# Substitutions in a minibinder against a GreA/GreB domain protein

The target is a transcription elongation factor GreA/GreB domain-containing protein from Eubacteriales.

Target sequence: MYNNLLSREMYNYLSWHVSEIEKERDMLLNEHYAEETKESINFQEFFKNYLDRINSYLNTVRVDKNGSEACPFVIINSIVEVFDCEEEEKCKYRIVLPFSKEYDTSIDCASCLSPLGRALLFKNVNDNVSVQIPTGMLHYTILDITLPDEKMPMLSDSTA

Starting binder sequence: SEEVRELVVKKVTRYLIKNFEGFDGNDKEKMKEIVEEASNKVYEELKKDFASGEVTEEIFSEISYELVRELAFEVLEGFLELQ

Folding the sequences together gives this model.
């Protein structure tokens, strides 16, 4: 169950995020999918479902000055701290768009289309996550979700 | 050794679940083939890096993420071309 009450700032961030992902989707589609293929259809379906899910949340959430400023669930570009149950250690992953070449070597990246990225998307802190592998399952518990500062929403203000 | 090979398999598997869309659990035999092929390439490259041609646990502890990434990526590209 997602938090039903957001701060204005977090609501604005998610609205901006939707707009930015729409632009990035279109750019990547043009750059990497010249013809309609099974892969391009899967790419488009993924992003349609991703955006629909965030927009649905935004249409139902309430906004208040006392609302949560925390990111309500894992989104693209978020940094997710997990406990890797098999290795018994903490890891951090940044969820990235496919074909991304801007990797921060201090934080591992997981493609939003990858099994791990898909499994983490839309999960909350304390959720348990499983990823299928040939020998069984890997298990993770989400410990924290943070957003990088460089993607803050543009705010309308007194400048004009 | 078998311990080194198991560690290579573990590192390759964790690379693939972060980076390979087709590594999705719907076809376990295919996933197993991908892991085996990528792990074999990583292991053989480790042997080349040491003139003796032998890989030890001491050597493997220094495996870089970059090597796993490069060789697993080669398998990934080959796999995508077969799709």
């Amino acid at each position: 169950m997602y938090n039903n009450l957001l701060s204005r700032e977090m609501y604005n961030y998610l609205s901006w995020h939707v707009s930015e992902i729409e632009k990035e989707r279109d750019m990547l589609l043009n750059e990497h999918y010249a013809e309609e293929t099974k892969e391009s259809i899967n790419f488009q379906e993924f992003f349609k479902n991703y955006l629909d899910r965030i927009n649905s949340y935004l249409n139902t959430v309430r906004v208040d000055k006392n609302g949560s400023e925390a990111c309500p669930f894992v989104i693209i570009n978020s940094i997710v701290e997990v406990f890797d149950c098999e290795e018994e250690e903490k890891c951090k992953y940044r969820i990235v768009l496919p074909f991304s070449k801007e990797y921060d070597t201090s934080i591992d990246c997981a493609s939003c289309l990858s099994p791990l990225g898909r499994a983490l998307l839309f999960k909350n802190v304390n959720d348990n996550v499983s990823v299928q592998i040939p020998t069984g399952m890997l298990h993770y518990t989400i410990l924290d979700i943070t957003l990088p500062d460089e993607k803050m929403p543009m705010l309308s203000d007194s400048t004009a | 050794s078998e311990e080194v090979r198991e560690l290579v398999v573990k590192k390759v598997t964790r690379y693939l679940i972060k980076n390979f869309e087709g590594f999705d659990g719907n076809d376990k035999e295919k996933m197993k083939e991908i892991v085996e092929e990528a792990s074999n390439k990583v292991y053989e490259e480790l042997k080349k890096d040491f003139a003796s041609g032998e890989v030890t646990e001491e050597i493997f502890s220094e495996i870089s993420y970059e090597l796993v990434r490069e060789l697993a990526f080669e398998v990934l590209e080959g796999f995508l071309e077969l799709q």

All structures and outcomes here are predicted computationally, not measured by experiment.

## Trial 1: T13W/I17S/N19Y/K32D

Problem: How do these substitutions in binder helices 1 and 2 affect the starting design?

Solution: T13W/I17S/N19Y/K32D is strongly disfavored by the calculation. S17 keeps its backbone hydrogen bonds but loses isoleucine's packing against target L116 and V131. Bulky W13 reaches target V131 and L138, and the binder shifts. Lost hydrophobic contact at position 17 may contribute, though no substitution is isolated. The starting design remains the parent sequence.

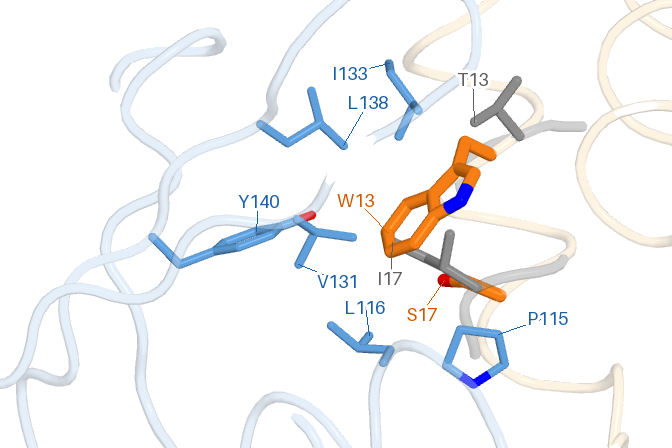
I17S and T13W near target L116, V131, I133 and L138, with old side chains gray, new ones orange and target residues blue. Only one of the repeated predictions is pictured each time, with dashes for its possible hydrogen bonds; the text counts only contacts that most of the models share.

## Trial 2: K18R/K32A/E33A/E57P

Problem: What follows from arginine in helix 1, two alanines in helix 2 and proline in helix 3?

Solution: K18R/K32A/E33A/E57P is computed to be favorable and becomes the parent sequence. R18 trades lysine's salt bridge with target D108 for a hydrogen bond to the C109 backbone and packing against D108 and L116, while still meeting Y93 and A110. Its broad guanidinium group may suit this partly polar site. A32 rests against target P134 and could also contribute, whereas A33 and P57 make no lasting contact.

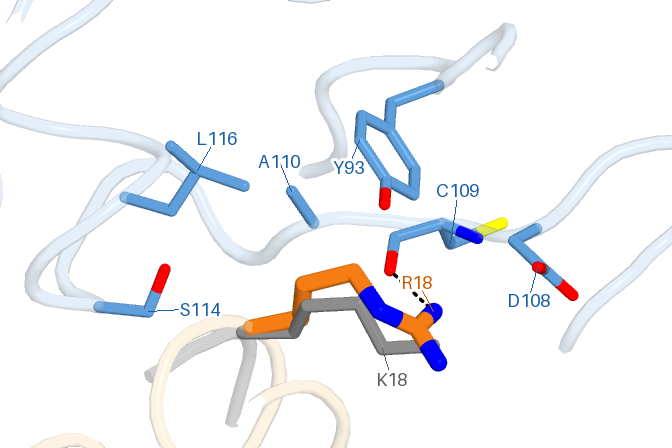
K18R among target Y93, D108, C109, A110 and L116.

## Trial 3: I17N/R18V/N26G

Problem: How does the binder fare with polar 17, branched 18 and a loop glycine?

Solution: I17N/R18V/N26G is far inferior by the score, and no reliable complex is predicted. In the parent, I17 meets target L116, V131 and Y140, and R18 reaches the target C109 backbone. Asparagine probably suits the hydrophobic patch poorly, and valine cannot supply arginine's side-chain hydrogen bond.

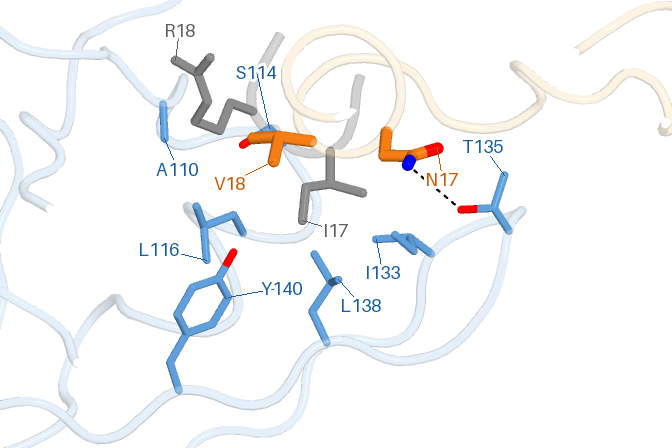
R18V and I17N with target A110, S114, L116 and Y140.

## Trial 4: R14E/F23M/K28Q/R69M

Problem: What happens when three positive residues and a loop phenylalanine are replaced?

Solution: R14E/F23M/K28Q/R69M is disfavored by the calculation. Position 14 loses salt bridges to target D84 and E87 and now puts negative charge beside E87, a likely repulsion. M69 loses the bridge to target D108, and M23 leaves target P115, I133 and P134. In the shifted complex, a hydrogen bond from Q28 to the target Q132 backbone apparently cannot compensate.

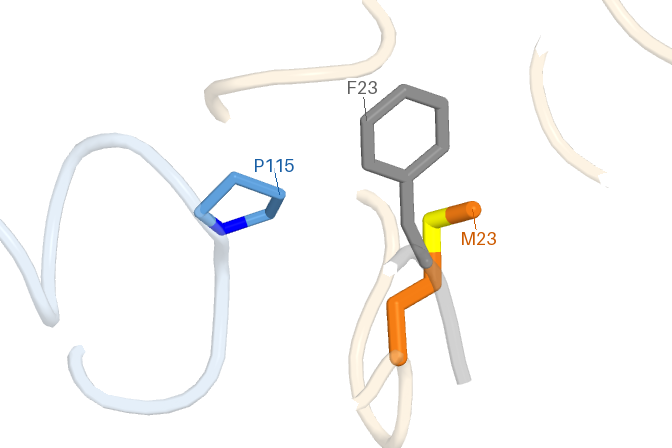
F23M near target P115, with the old binder laid onto the new pose.

## Trial 5: R18K/G25A/K41H

Problem: What does restoring lysine 18 do alongside loop and helix 2 substitutions?

Solution: R18K/G25A/K41H is computed to be unfavorable. K18 regains the salt bridge with target D108 but loses the bond to C109, consistent with a preference for arginine. However, binder F23 also moves from target P115, I133 and P134 to N42 and F43, so replacing the flexible glycine nearby may matter too.

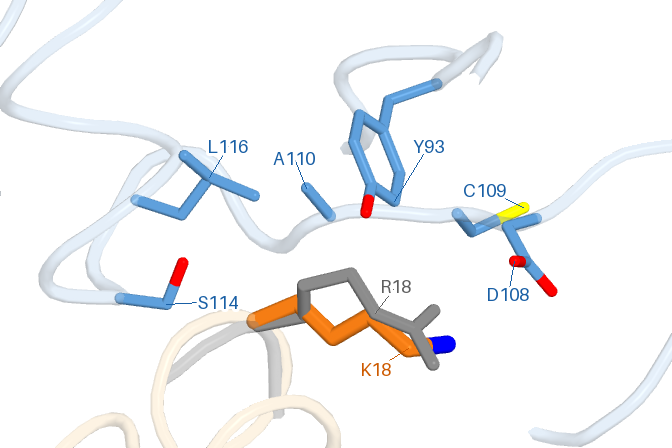
R18K beside target Y93, D108 and C109.

## Trial 6: K10Y/T13E/F20I/K28Y

Problem: How do two tyrosines, a glutamate and an isoleucine compare with the parent sequence?

Solution: K10Y/T13E/F20I/K28Y is inferior by the score. Y10 replaces a salt bridge to target E87 with a hydrogen bond, and E13 adds hydrogen bonds to target T135. The binder repositions, and its F23 loses its hydrophobic contacts. These losses may outweigh the added polar bonds.

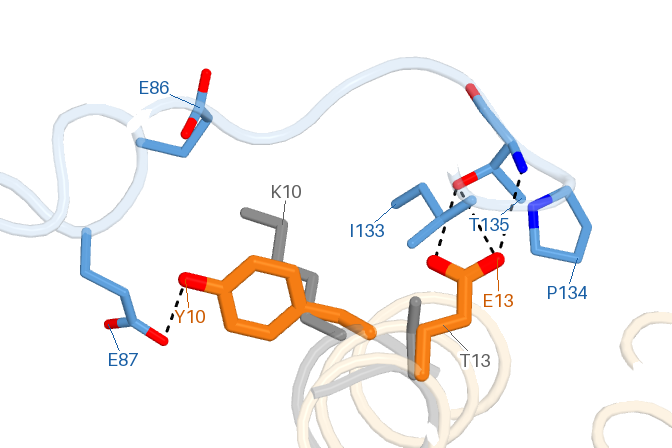
T13E and K10Y near target E87, I133, P134 and T135.

## Trial 7: R18N/N19W/A32Y

Problem: What results from shortening residue 18 while adding two aromatic side chains?

Solution: R18N/N19W/A32Y is computed to be highly unfavorable. N18 still bonds to the target C109 backbone but no longer lies against Y93, D108 or L116. W19 gains target V96, S100 and C109, and Y32 hydrogen bonds to target Q132, while binder F23 and K28 lose packing. The result suggests that arginine's reach matters beyond its hydrogen bond.

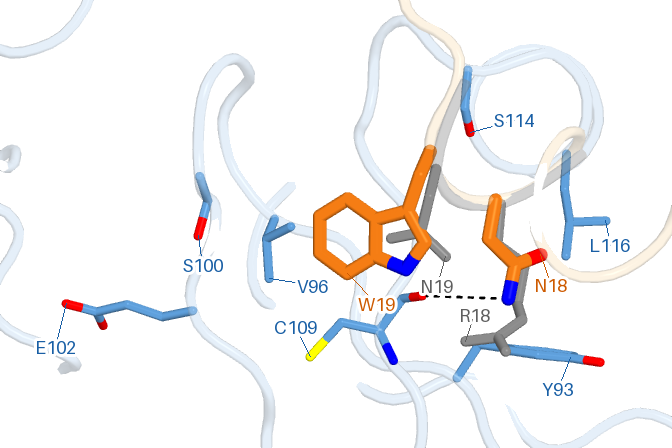
R18N and N19W with target Y93, V96, S100 and C109.

## Trial 8: R18I/E21S/G25Q/A32M

Problem: How does a hydrophobic residue 18 fare with these loop and helix 2 substitutions?

Solution: R18I/E21S/G25Q/A32M is heavily disfavored by the calculation. I18 retains target Y93, A110 and L116 but loses D108 and the C109 hydrogen bond. S21 drops glutamate's bond to target S111, and binder F23 and K28 again lose packing. Hydrophobic contact alone may be insufficient at position 18.

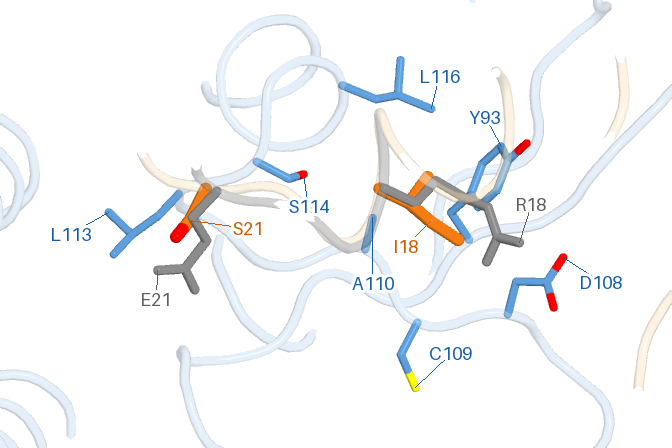
R18I and E21S near target Y93, C109, L113 and L116.

## Trial 9: T13W/R18W/E21M/Y65K

Problem: What do two helix 1 tryptophans do, together with methionine 21 and lysine 65?

Solution: T13W/R18W/E21M/Y65K is far inferior by the score. The binder cannot be placed with confidence, so its new contacts are unknown. The large rings may fit poorly where T13 meets target I133 and R18 meets target Y93 and A110.

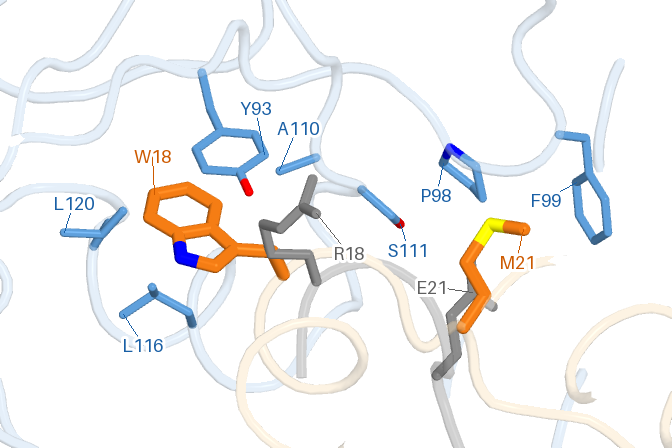
R18W and E21M with target Y93, P98, A110 and S111.

## Trial 10: R14L/E21V/F23M/N26H

Problem: What is the effect of leucine 14 plus three loop substitutions?

Solution: R14L/E21V/F23M/N26H is strongly disfavored by the calculation. L14 cannot pair with target D84 and E87 and only grazes L138 and Y140. The binder shifts, M23 has no stable partner, and I17 loses target V131. As in trial 4, the acidic patch seems to prefer a positive residue, although both trials also remove F23.

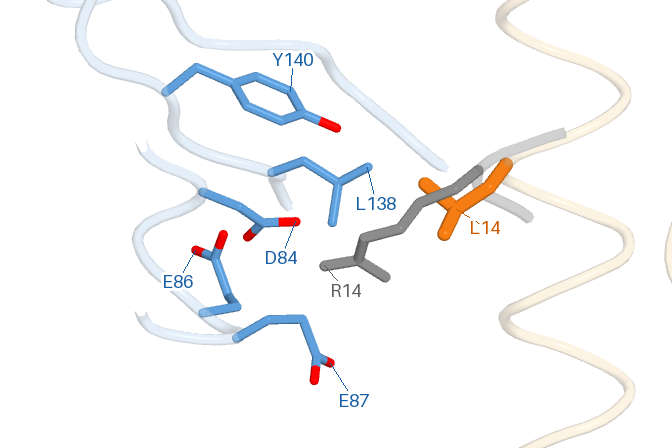
R14L near target D84, E87, L138 and Y140.

## Trial 11: V8I/E21V/M31F/R69E

Problem: How does a charge reversal in helix 4 combine with three hydrophobic substitutions?

Solution: V8I/E21V/M31F/R69E is computed to be unfavorable. E69 turns a salt bridge with target D108 into a probable repulsion, and V21 keeps target L113 without bonding to S111. F31 gains target I133, but F23 loses both that residue and target P115.

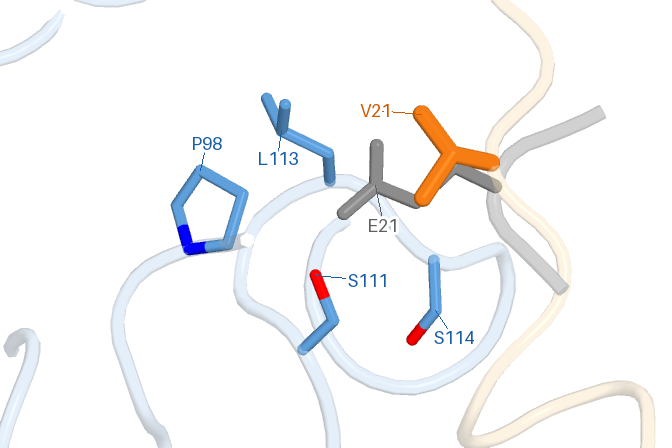
E21V beside target P98, S111, L113 and S114.

## Trial 12: I17F/N26Y/R69K

Problem: What follows from aromatic residues at 17 and 26 and lysine at 69?

Solution: I17F/N26Y/R69K is far inferior by the score, with no dependable binding arrangement predicted. K69 preserves the charge, and the original N26 only brushes target Q132. Suspicion therefore falls on F17, whose ring may be too large for isoleucine's place against target L116, V131 and Y140.

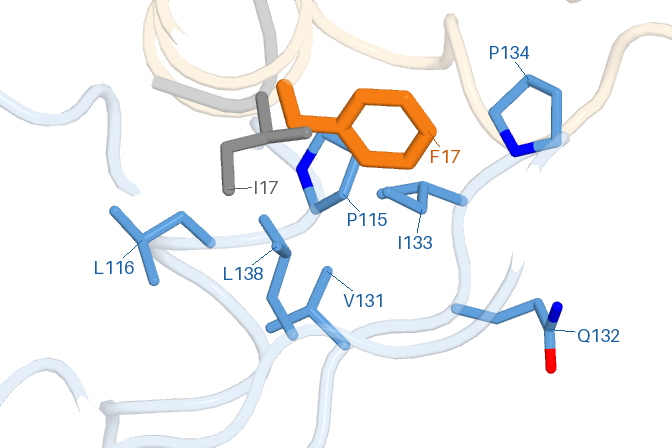
I17F with target P115, L116, V131 and I133.

## Trial 13: R18N/E21H/K28Q/M31I

Problem: How does asparagine 18 fare with different accompanying substitutions?

Solution: R18N/E21H/K28Q/M31I is computed to be highly unfavorable. No trustworthy structure emerges to explain why. Losing arginine's packing is a plausible cause, but the substitutions also replace E21, which bonds to target S111, and two residues that touch target P134.

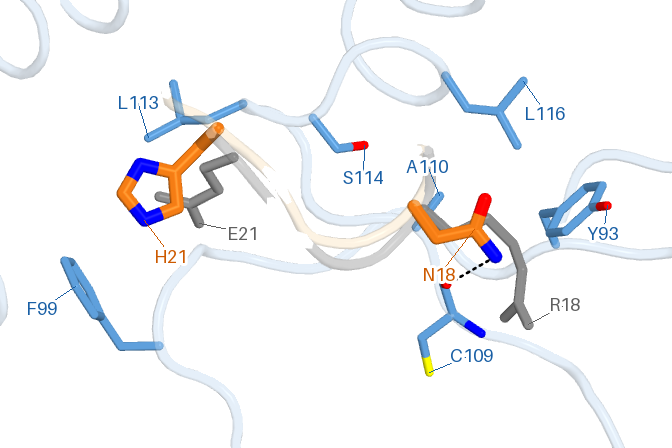
R18N and E21H near target Y93, F99, C109 and L113.

## Trial 14: E21Q/K28M/E81A

Problem: What happens when charges are removed from the loop, helix 2 and helix 4?

Solution: E21Q/K28M/E81A is strongly favored by the calculation and becomes the parent sequence. Local contacts do not explain this: Q21 keeps target L113 but loses the S111 bond, M28 leaves target P134, and A81 has no stable partner. The binder shifts, however, bringing F20 onto target P115 and F79 onto target I133 and P134. This aromatic packing may outweigh the losses, which include R14's salt bridge to target E87.

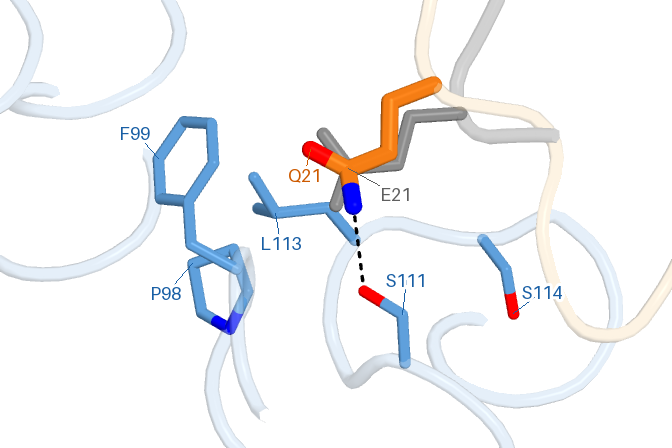
E21Q near target P98, F99, S111 and L113.

## Trial 15: R14N/Q21F/F23Q/L82H

Problem: How does phenylalanine 21 fare alongside three polar replacements?

Solution: R14N/Q21F/F23Q/L82H is inferior by the score. F21 adds target P98 and F99, but N14 loses the salt bridge to target D84, H82 loses target I133, and F20 leaves target P115. Residue 23 only skims target E39 either way, so the losses elsewhere seem likelier causes.

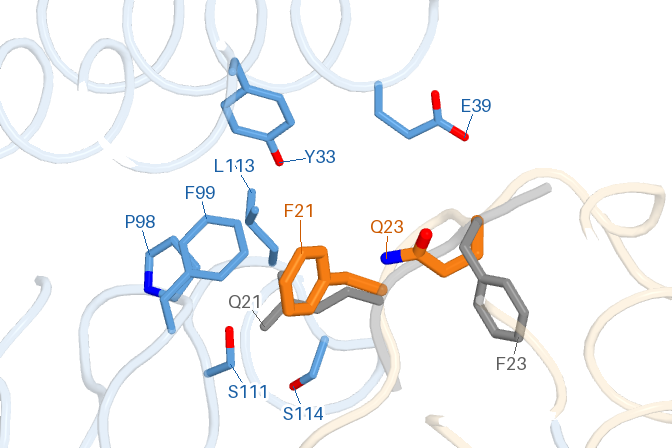
Q21F and F23Q with target E39, P98, F99 and L113.

## The design with K18R/E21Q/K28M/K32A/E33A/E57P/E81A

The best design combines trials 2 and 14. It is far superior to the start by the score, and its interface is predicted with confidence.

Final binder sequence: SEEVRELVVKKVTRYLIRNFQGFDGNDMEKMAAIVEEASNKVYEELKKDFASGEVTPEIFSEISYELVRELAFEVLEGFLALQ

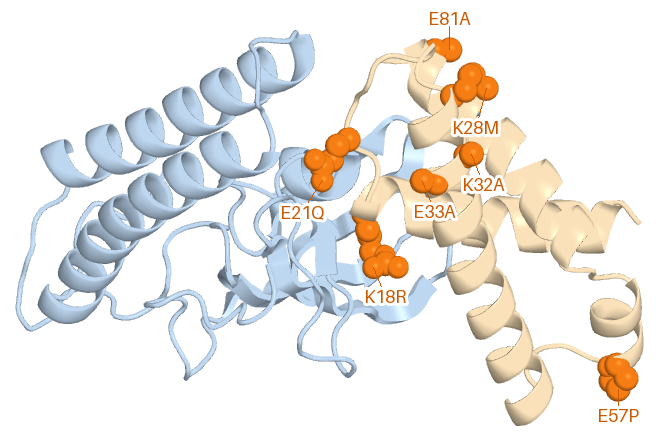
The final complex, with the target pale blue, the binder pale orange and side chains that differ from the start as orange spheres.

## What the target wants from a binder

Because substitutions come in groups, these preferences are inferences. In binder helix 1, the predictions favor positive K10 and R14 facing target E87 and D84, and a small residue 13 against target I133. They favor a medium-sized aliphatic residue, I17, against target L116, V131 and Y140, and R18 for both packing and a hydrogen bond to the target C109 backbone. The backbones of binder residues 17 and 18 also bond to target S111, S114 and L116.

Elsewhere, the favored design places neutral Q21 against target L113 and covers target P115, I133 and P134 with the binder's hydrophobic F20, F79 and L82.

The predictions disfavor designs with polar or aromatic residues at binder position 17, replacements for R14 or R18, or acidic side chains beside target E87 or D108. Extra contacts gained at the expense of the central ones tend not to improve the computed outcome.